# Tuning a minibinder against a Breznakibacter xylanolyticus antitoxin

The target was a putative toxin-antitoxin system antitoxin component (TIGR02293 family) from Breznakibacter xylanolyticus. The site lay in its C-terminal half, where helices and loops presented a mix of hydrophobic, polar and charged residues. All structures and binding changes here were computed rather than measured, with each outcome reflecting how a variant's predicted interface was rated.

Target sequence: MIATLGGNVTWNNMKEKVAFIRHGLPDESIEAIGQKANLPVRQLLEYMGVAQTTYNKKKREHERMDSRNSELVLVLSEVLDFGIEVFSQEQEKFQRWLKKSNVSLGGVSPESLFDSITGIDEVRNALYRLEYGNMA

Starting binder, 94 residues: GIAEVRAIIAELKARIALTKVQIPEQAQYIADLKALAKALKDAGDDSGAGKDERRITSDILETSKDFYEVLGIPLAKYKQLLKEAQAELARLLS

Folding the sequences together gives this model.
Amino acid sequence: MIATLGGNVTWNNMKEKVAFIRHGLPDESIEAIGQKANLPVRQLLEYMGVAQTTYNKKKREHERMDSRNSELVLVLSEVLDFGIEVFSQEQEKFQRWLKKSNVSLGGVSPESLFDSITGIDEVRNALYRLEYGNMA
Amino acid sequence: GIAEVRAIIAELKARIALTKVQIPEQAQYIADLKALAKALKDAGDDSGAGKDERRITSDILETSKDFYEVLGIPLAKYKQLLKEAQAELARLLS
């Protein structure tokens, strides 16, 4: 998929994404994203607003995540994959960018916005602005 | 195949062209941020708002320098990858 702003998501890709969200991702997906993004599971749970005890119980019982958390995990995974690509696999620089105040986000850090789909979308937009050379 | 290698070449050329514009623009932005950071330090506003403004400016400067290094270091890598992709295309067309 060539990076264009928002215009080229195919019906099949969107339908499959919605189906995964409605079905619920296994909670092992959080561990898989943590390994891929080099982020501790505790950090991902904080982003999502998910209590450690809730996660531990669901993992122990092999429960699927609800739709809200499944959507957050999937969307967050996409933004983290995009961001590390924008930073040319310089993981430390990308992680610093996630944690530091960001003018294009109104002075908050990108990671502070990871608790909602809207916030994650704003971080995606900030990464697009970096990639296209916008002032920020 | 040939089509895939041509697509890679086109993407590398686009990335190189964009990066060549971005590098001087990012350098100027960093220069402006350094001047702002100095002005804020010289003003010496020790209120909460003044301390916040210096911290935010420093954060932006730090991450802007990080991104500048991302632009400046991988440009040579893009050029080498382009050379390799062009050689592969020539091999496939021979």

Each variant was made from the working design, meaning the best one so far.

## The middle of binder helix 2

Predicted binding after D59E was far weaker. Binder D59 had rested against target K100 and S101, forming a salt bridge with the lysine and hydrogen bonds with the serine, including its backbone. The variant could not be placed reliably on the target. Glutamate keeps the charge, so its extra length may have been more than this particular interface could absorb.

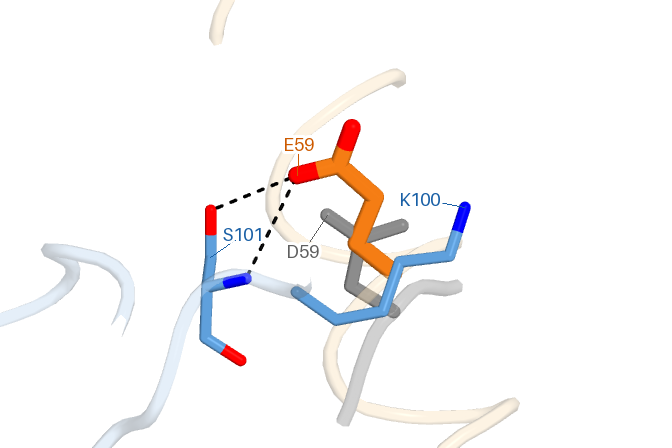
D59E is shown with the old side chain in gray, the new one in orange and target K100 and S101 in blue. Only one of the repeated predictions is pictured each time, with dashes for its possible hydrogen bonds; only those that persist from model to model count as bonds in the text.

The binder bearing F67M was predicted to engage the target far less tightly than the working design. Binder F67 had sat against a hydrophobic patch of target V86, F87 and L130, and no dependable binding arrangement emerged with methionine. A flexible chain probably made a poor substitute for the broad, rigid ring.

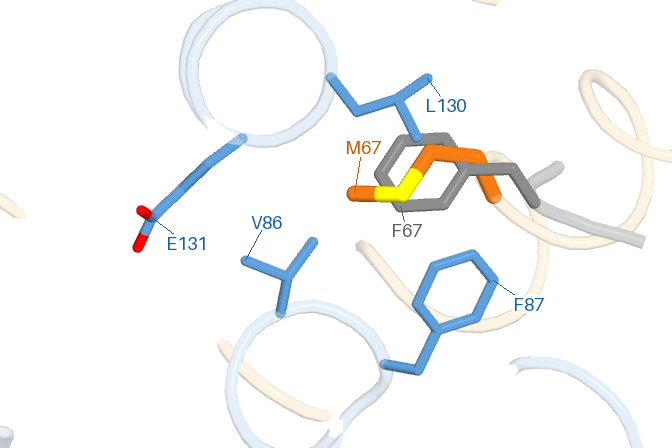
F67M is shown with target V86, F87, L130 and E131.

Put simply, D66Y made the modelled binder stick much less tightly. Binder D66 had lain against target K93 and formed a salt bridge with target R96. The variant's position on the target was uncertain, but losing the charge and adding a bulky ring were both plausible causes.

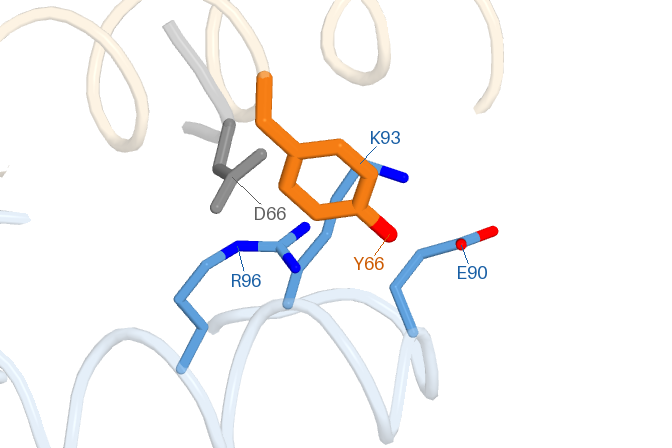
D66Y is laid onto the earlier design's pose beside target E90, K93 and R96.

## Helix 1 and the target's C-terminal end

Computed binding after Q22N was stronger. Binder Q22 had hydrogen-bonded to the backbone of target L130 and E131 and leaned on G133, whereas the shorter asparagine only grazed E131, Y132 and G133. These reduced contacts did not explain the gain. Q22N was carried forward into the working design.

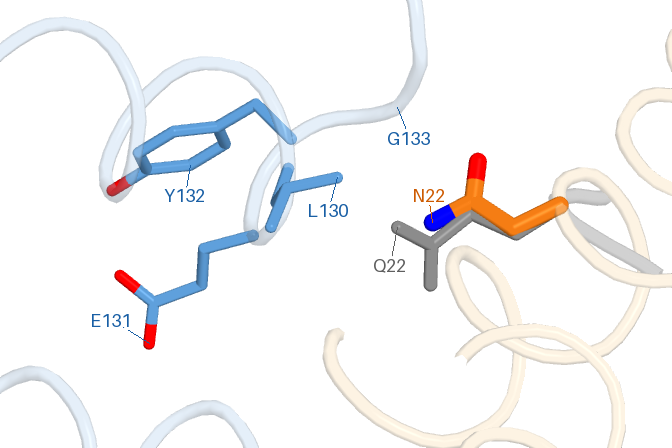
Q22N is shown with target L130, E131, Y132 and G133.

## The contact face of helix 2

With D59T, the binder was expected to engage far less tightly than the new working design. Binder D59 had still contacted target K100 and hydrogen-bonded to S101, while the variant had no trustworthy placement. Threonine is uncharged and branches close to the backbone, which may have suited this target loop poorly.

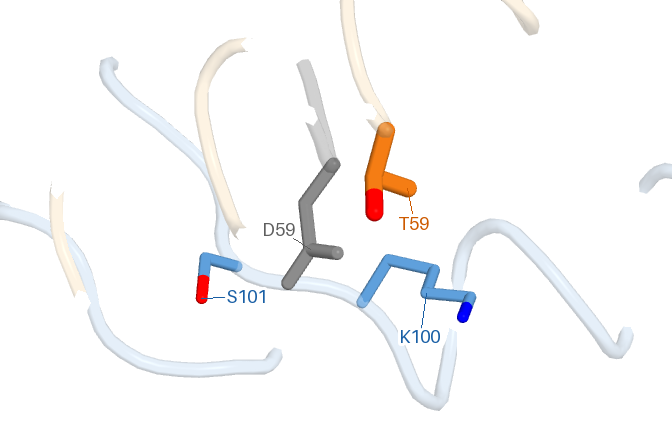
D59T is laid onto the earlier design's pose beside target K100 and S101.

F67I made the predicted grip much looser. Isoleucine kept contact with target F87 and L130 but lost V86, suggesting that it could not span the patch as the ring had. Elsewhere, binder D59 gained a salt bridge with target K100 and binder E62 settled against target R96, without making up the loss.

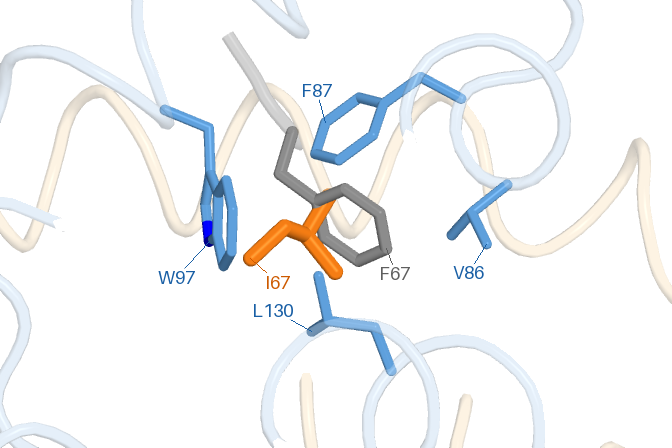
F67I is shown with target V86, F87, W97 and L130.

Modelled binding after D66W was far weaker. The aspartate had touched target K93 and paired with R96, and no convincing complex formed in its absence. As with tyrosine, a large neutral ring seemed a poor match for these basic residues.

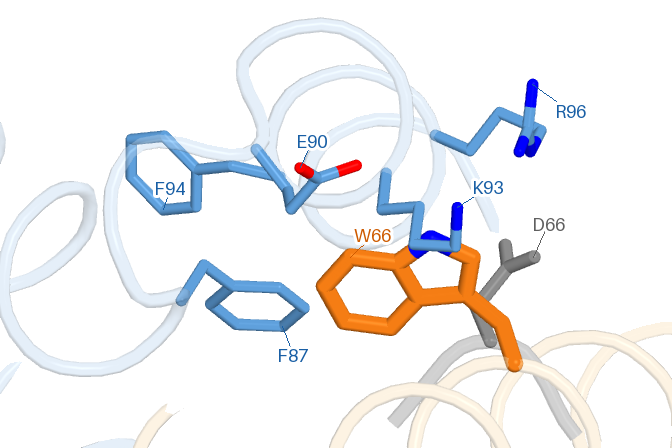
D66W is laid onto the earlier design's pose beside target F87, E90, K93, F94 and R96.

## The ends and polar positions of helix 2

The binder bearing P74K engaged the target more tightly than the working design in the prediction. Proline, late in helix 2, had only brushed target S88. Lysine hydrogen-bonded to the backbone of target V86 and formed a salt bridge with target E131. Its reach and charge probably helped, as might the removal of a proline from a helix. P74K joined Q22N in the working design.

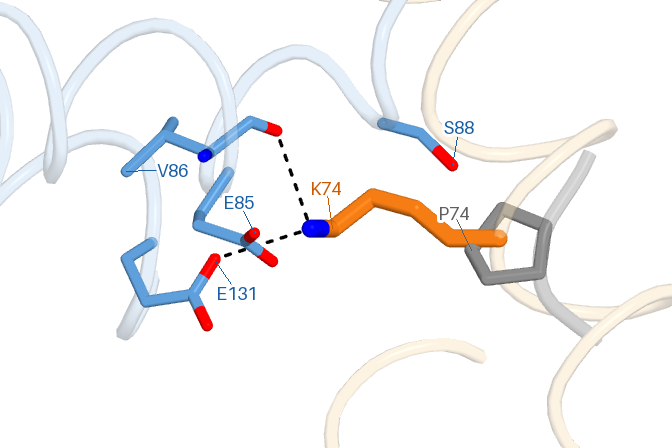
P74K is shown with target E85, V86, S88 and E131.

R55Q left the modelled binder sticking about as before. Binder R55, early in helix 2, had hydrogen-bonded to target S101 in the starting design but by now only skimmed it. Glutamine made no lasting contact, so apparently little was at stake, and R55 stayed.

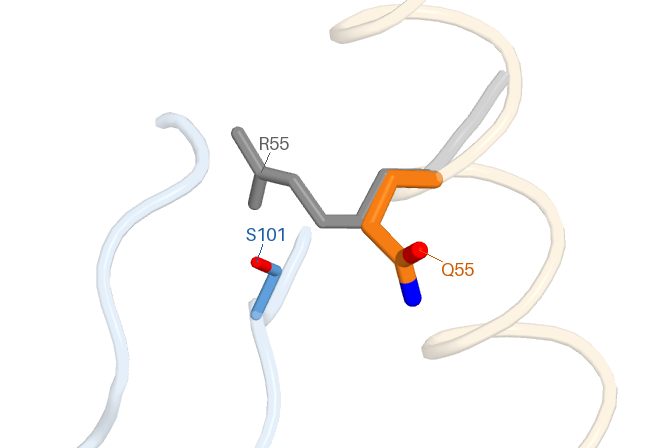
R55Q is shown with target S101.

Predicted binding after D59E, this time alongside Q22N and P74K, was about the same. Glutamate reproduced the aspartate's packing against target K100 and S101 and its hydrogen bonds to S101. The same edit had been very costly in the starting design, so support elsewhere may have made the longer acid tolerable. The working design kept D59.

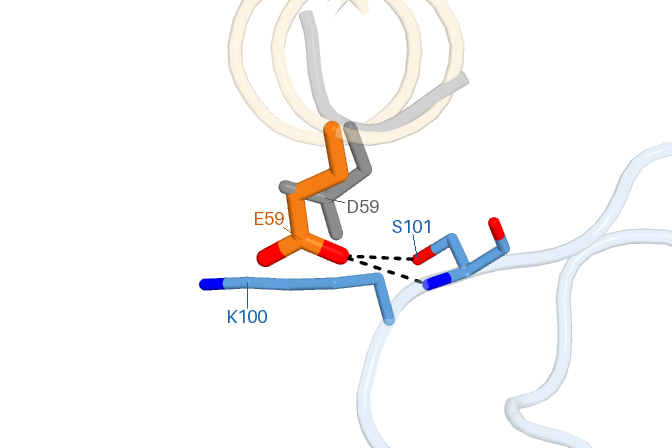
D59E is shown with target K100 and S101.

The binder bearing K77R was computed to engage about as tightly as the working design. Both lysine and arginine, late in helix 2, made only glancing contact with target S88. This exchange of positive side chains at the rim was not kept.

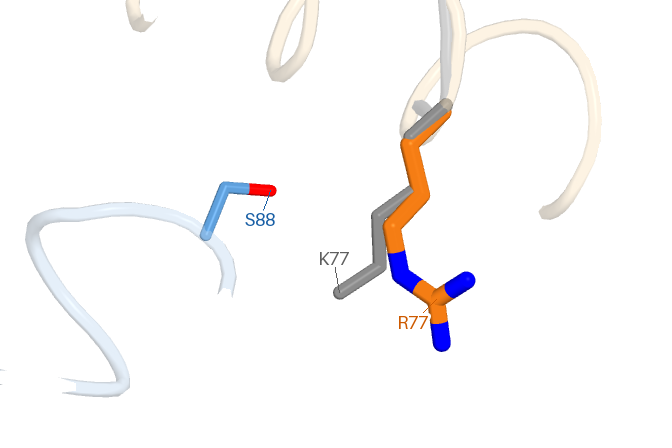
K77R is shown with target S88.

In short, E62Q left the predicted hold about unchanged. Binder E62 had formed salt bridges with target R96 and K100, while neutral glutamine scarcely reached R96. Binder D59 picked up a salt bridge with K100, which may have offset the loss. E62 was retained.

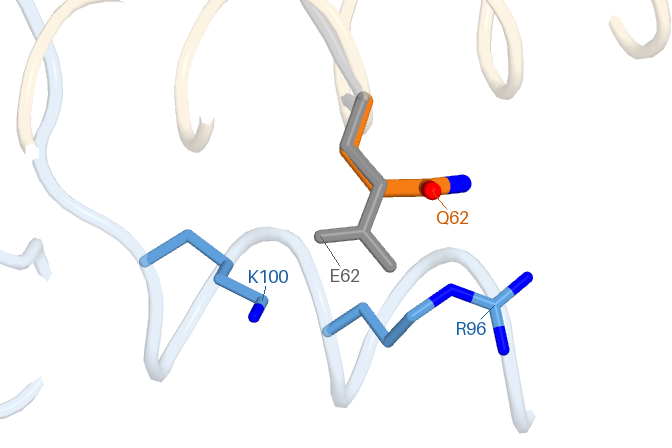
E62Q is shown with target R96 and K100.

Expected binding after R55I was about the same. Isoleucine gave up the arginine's faint contact with target S101, and binder E62 lost its salt bridge with target R96. Neither interaction seemed essential, and the edit was not carried forward.

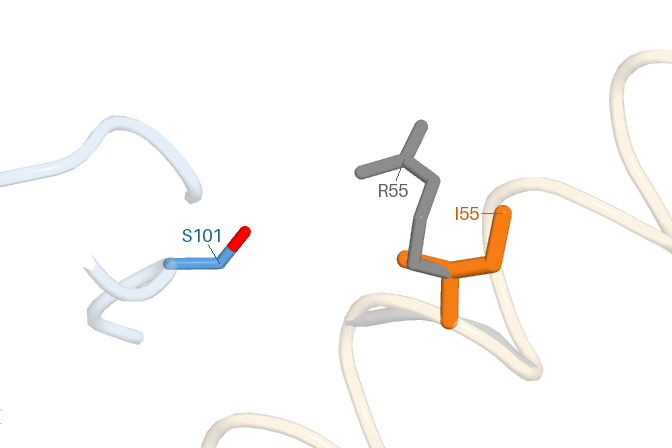
R55I is shown with target S101.

The K74Y binder was predicted to engage less tightly than the working design. Tyrosine hydrogen-bonded to the backbone of target E85 and V86 and lay against V86 and S88, but could not replace the lysine's salt bridge with E131. On helix 1, binder R15 also lost its salt bridge with target E131, and binder L18 lost contact with target Y132. Those losses probably outweighed the new local contacts.

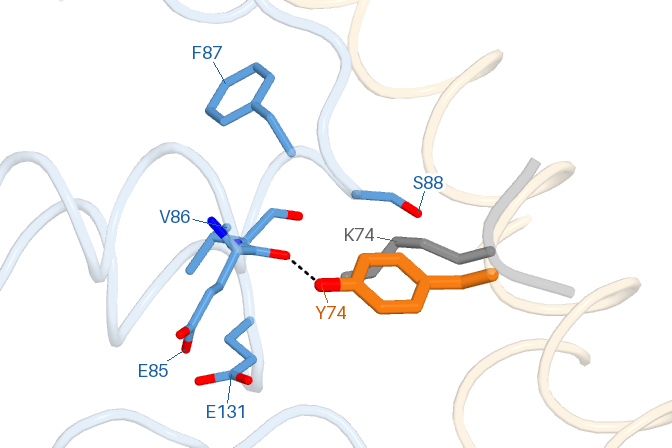
K74Y is shown with target E85, V86, F87, S88 and E131.

## Opposite the target's serine loop and basic helix

I56T left the computed binder sticking much as before. Threonine, early in helix 2, rested against target S101 as isoleucine had, perhaps because both have a similar branched shape. The working design kept I56.

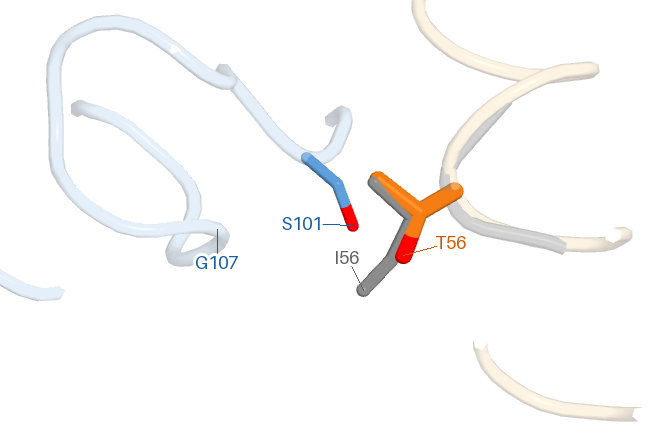
I56T is shown with target S101 and G107.

Modelled binding after I56S was also about the same. The small serine retained only a trace of the isoleucine's contact with target S101, while binder D59 gained a salt bridge with target K100. Hydrophobic bulk appeared dispensable here, though the edit was not adopted.

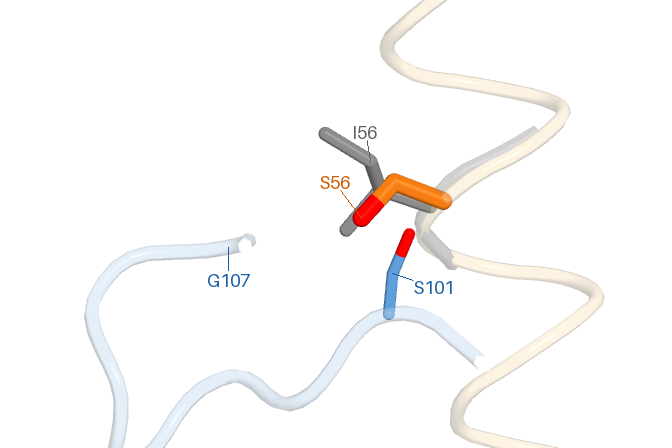
I56S is shown with target S101 and G107.

The binder bearing D66E was expected to engage about as tightly as the working design. Glutamate kept the contact with target K93 and the salt bridge with R96, and also lay against that arginine, while binder E62 lost its own bridge to it. Set beside the aromatic variants, this suggested that an acid of either length suited the position. D66 stayed.

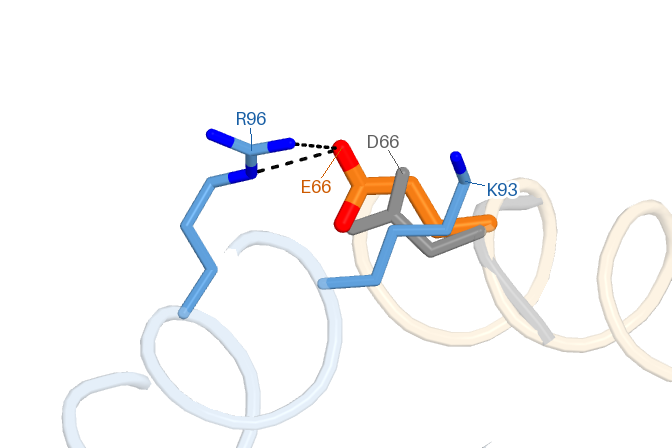
D66E is shown with target K93 and R96.

## The whole interface

The best design carried Q22N and P74K. Its predicted binding was far stronger than that of the starting design, and its interface was modelled with confidence.

Final sequence: GIAEVRAIIAELKARIALTKVNIPEQAQYIADLKALAKALKDAGDDSGAGKDERRITSDILETSKDFYEVLGIKLAKYKQLLKEAQAELARLLS

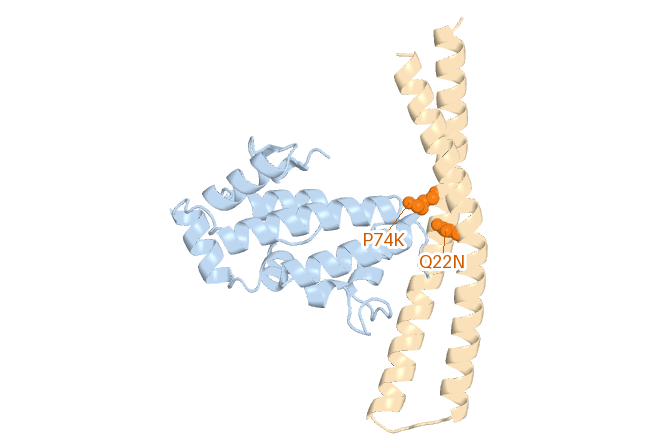
The final complex is shown with the target in pale blue, the binder in pale orange and the side chains changed by Q22N and P74K as orange spheres.

The predictions favored a helix presenting phenylalanine at binder position 67 to target V86, F87 and L130, with acids at 66, facing target K93 and R96, and at 59, facing target K100 and S101. Aspartate was the safer choice at 59, since glutamate was tolerated only in the improved design. They also favored asparagine over glutamine at 22, and lysine at 74 to reach target E131 and the V86 backbone.

Binder R15, L18, I60, T63, E69, V70 and I73 completed the interface but were never varied, while positions 55, 56, 62 and 77 tolerated the edits tried. The predictions argued against methionine or isoleucine at 67, large aromatics at 66, threonine at 59, and proline or tyrosine at 74.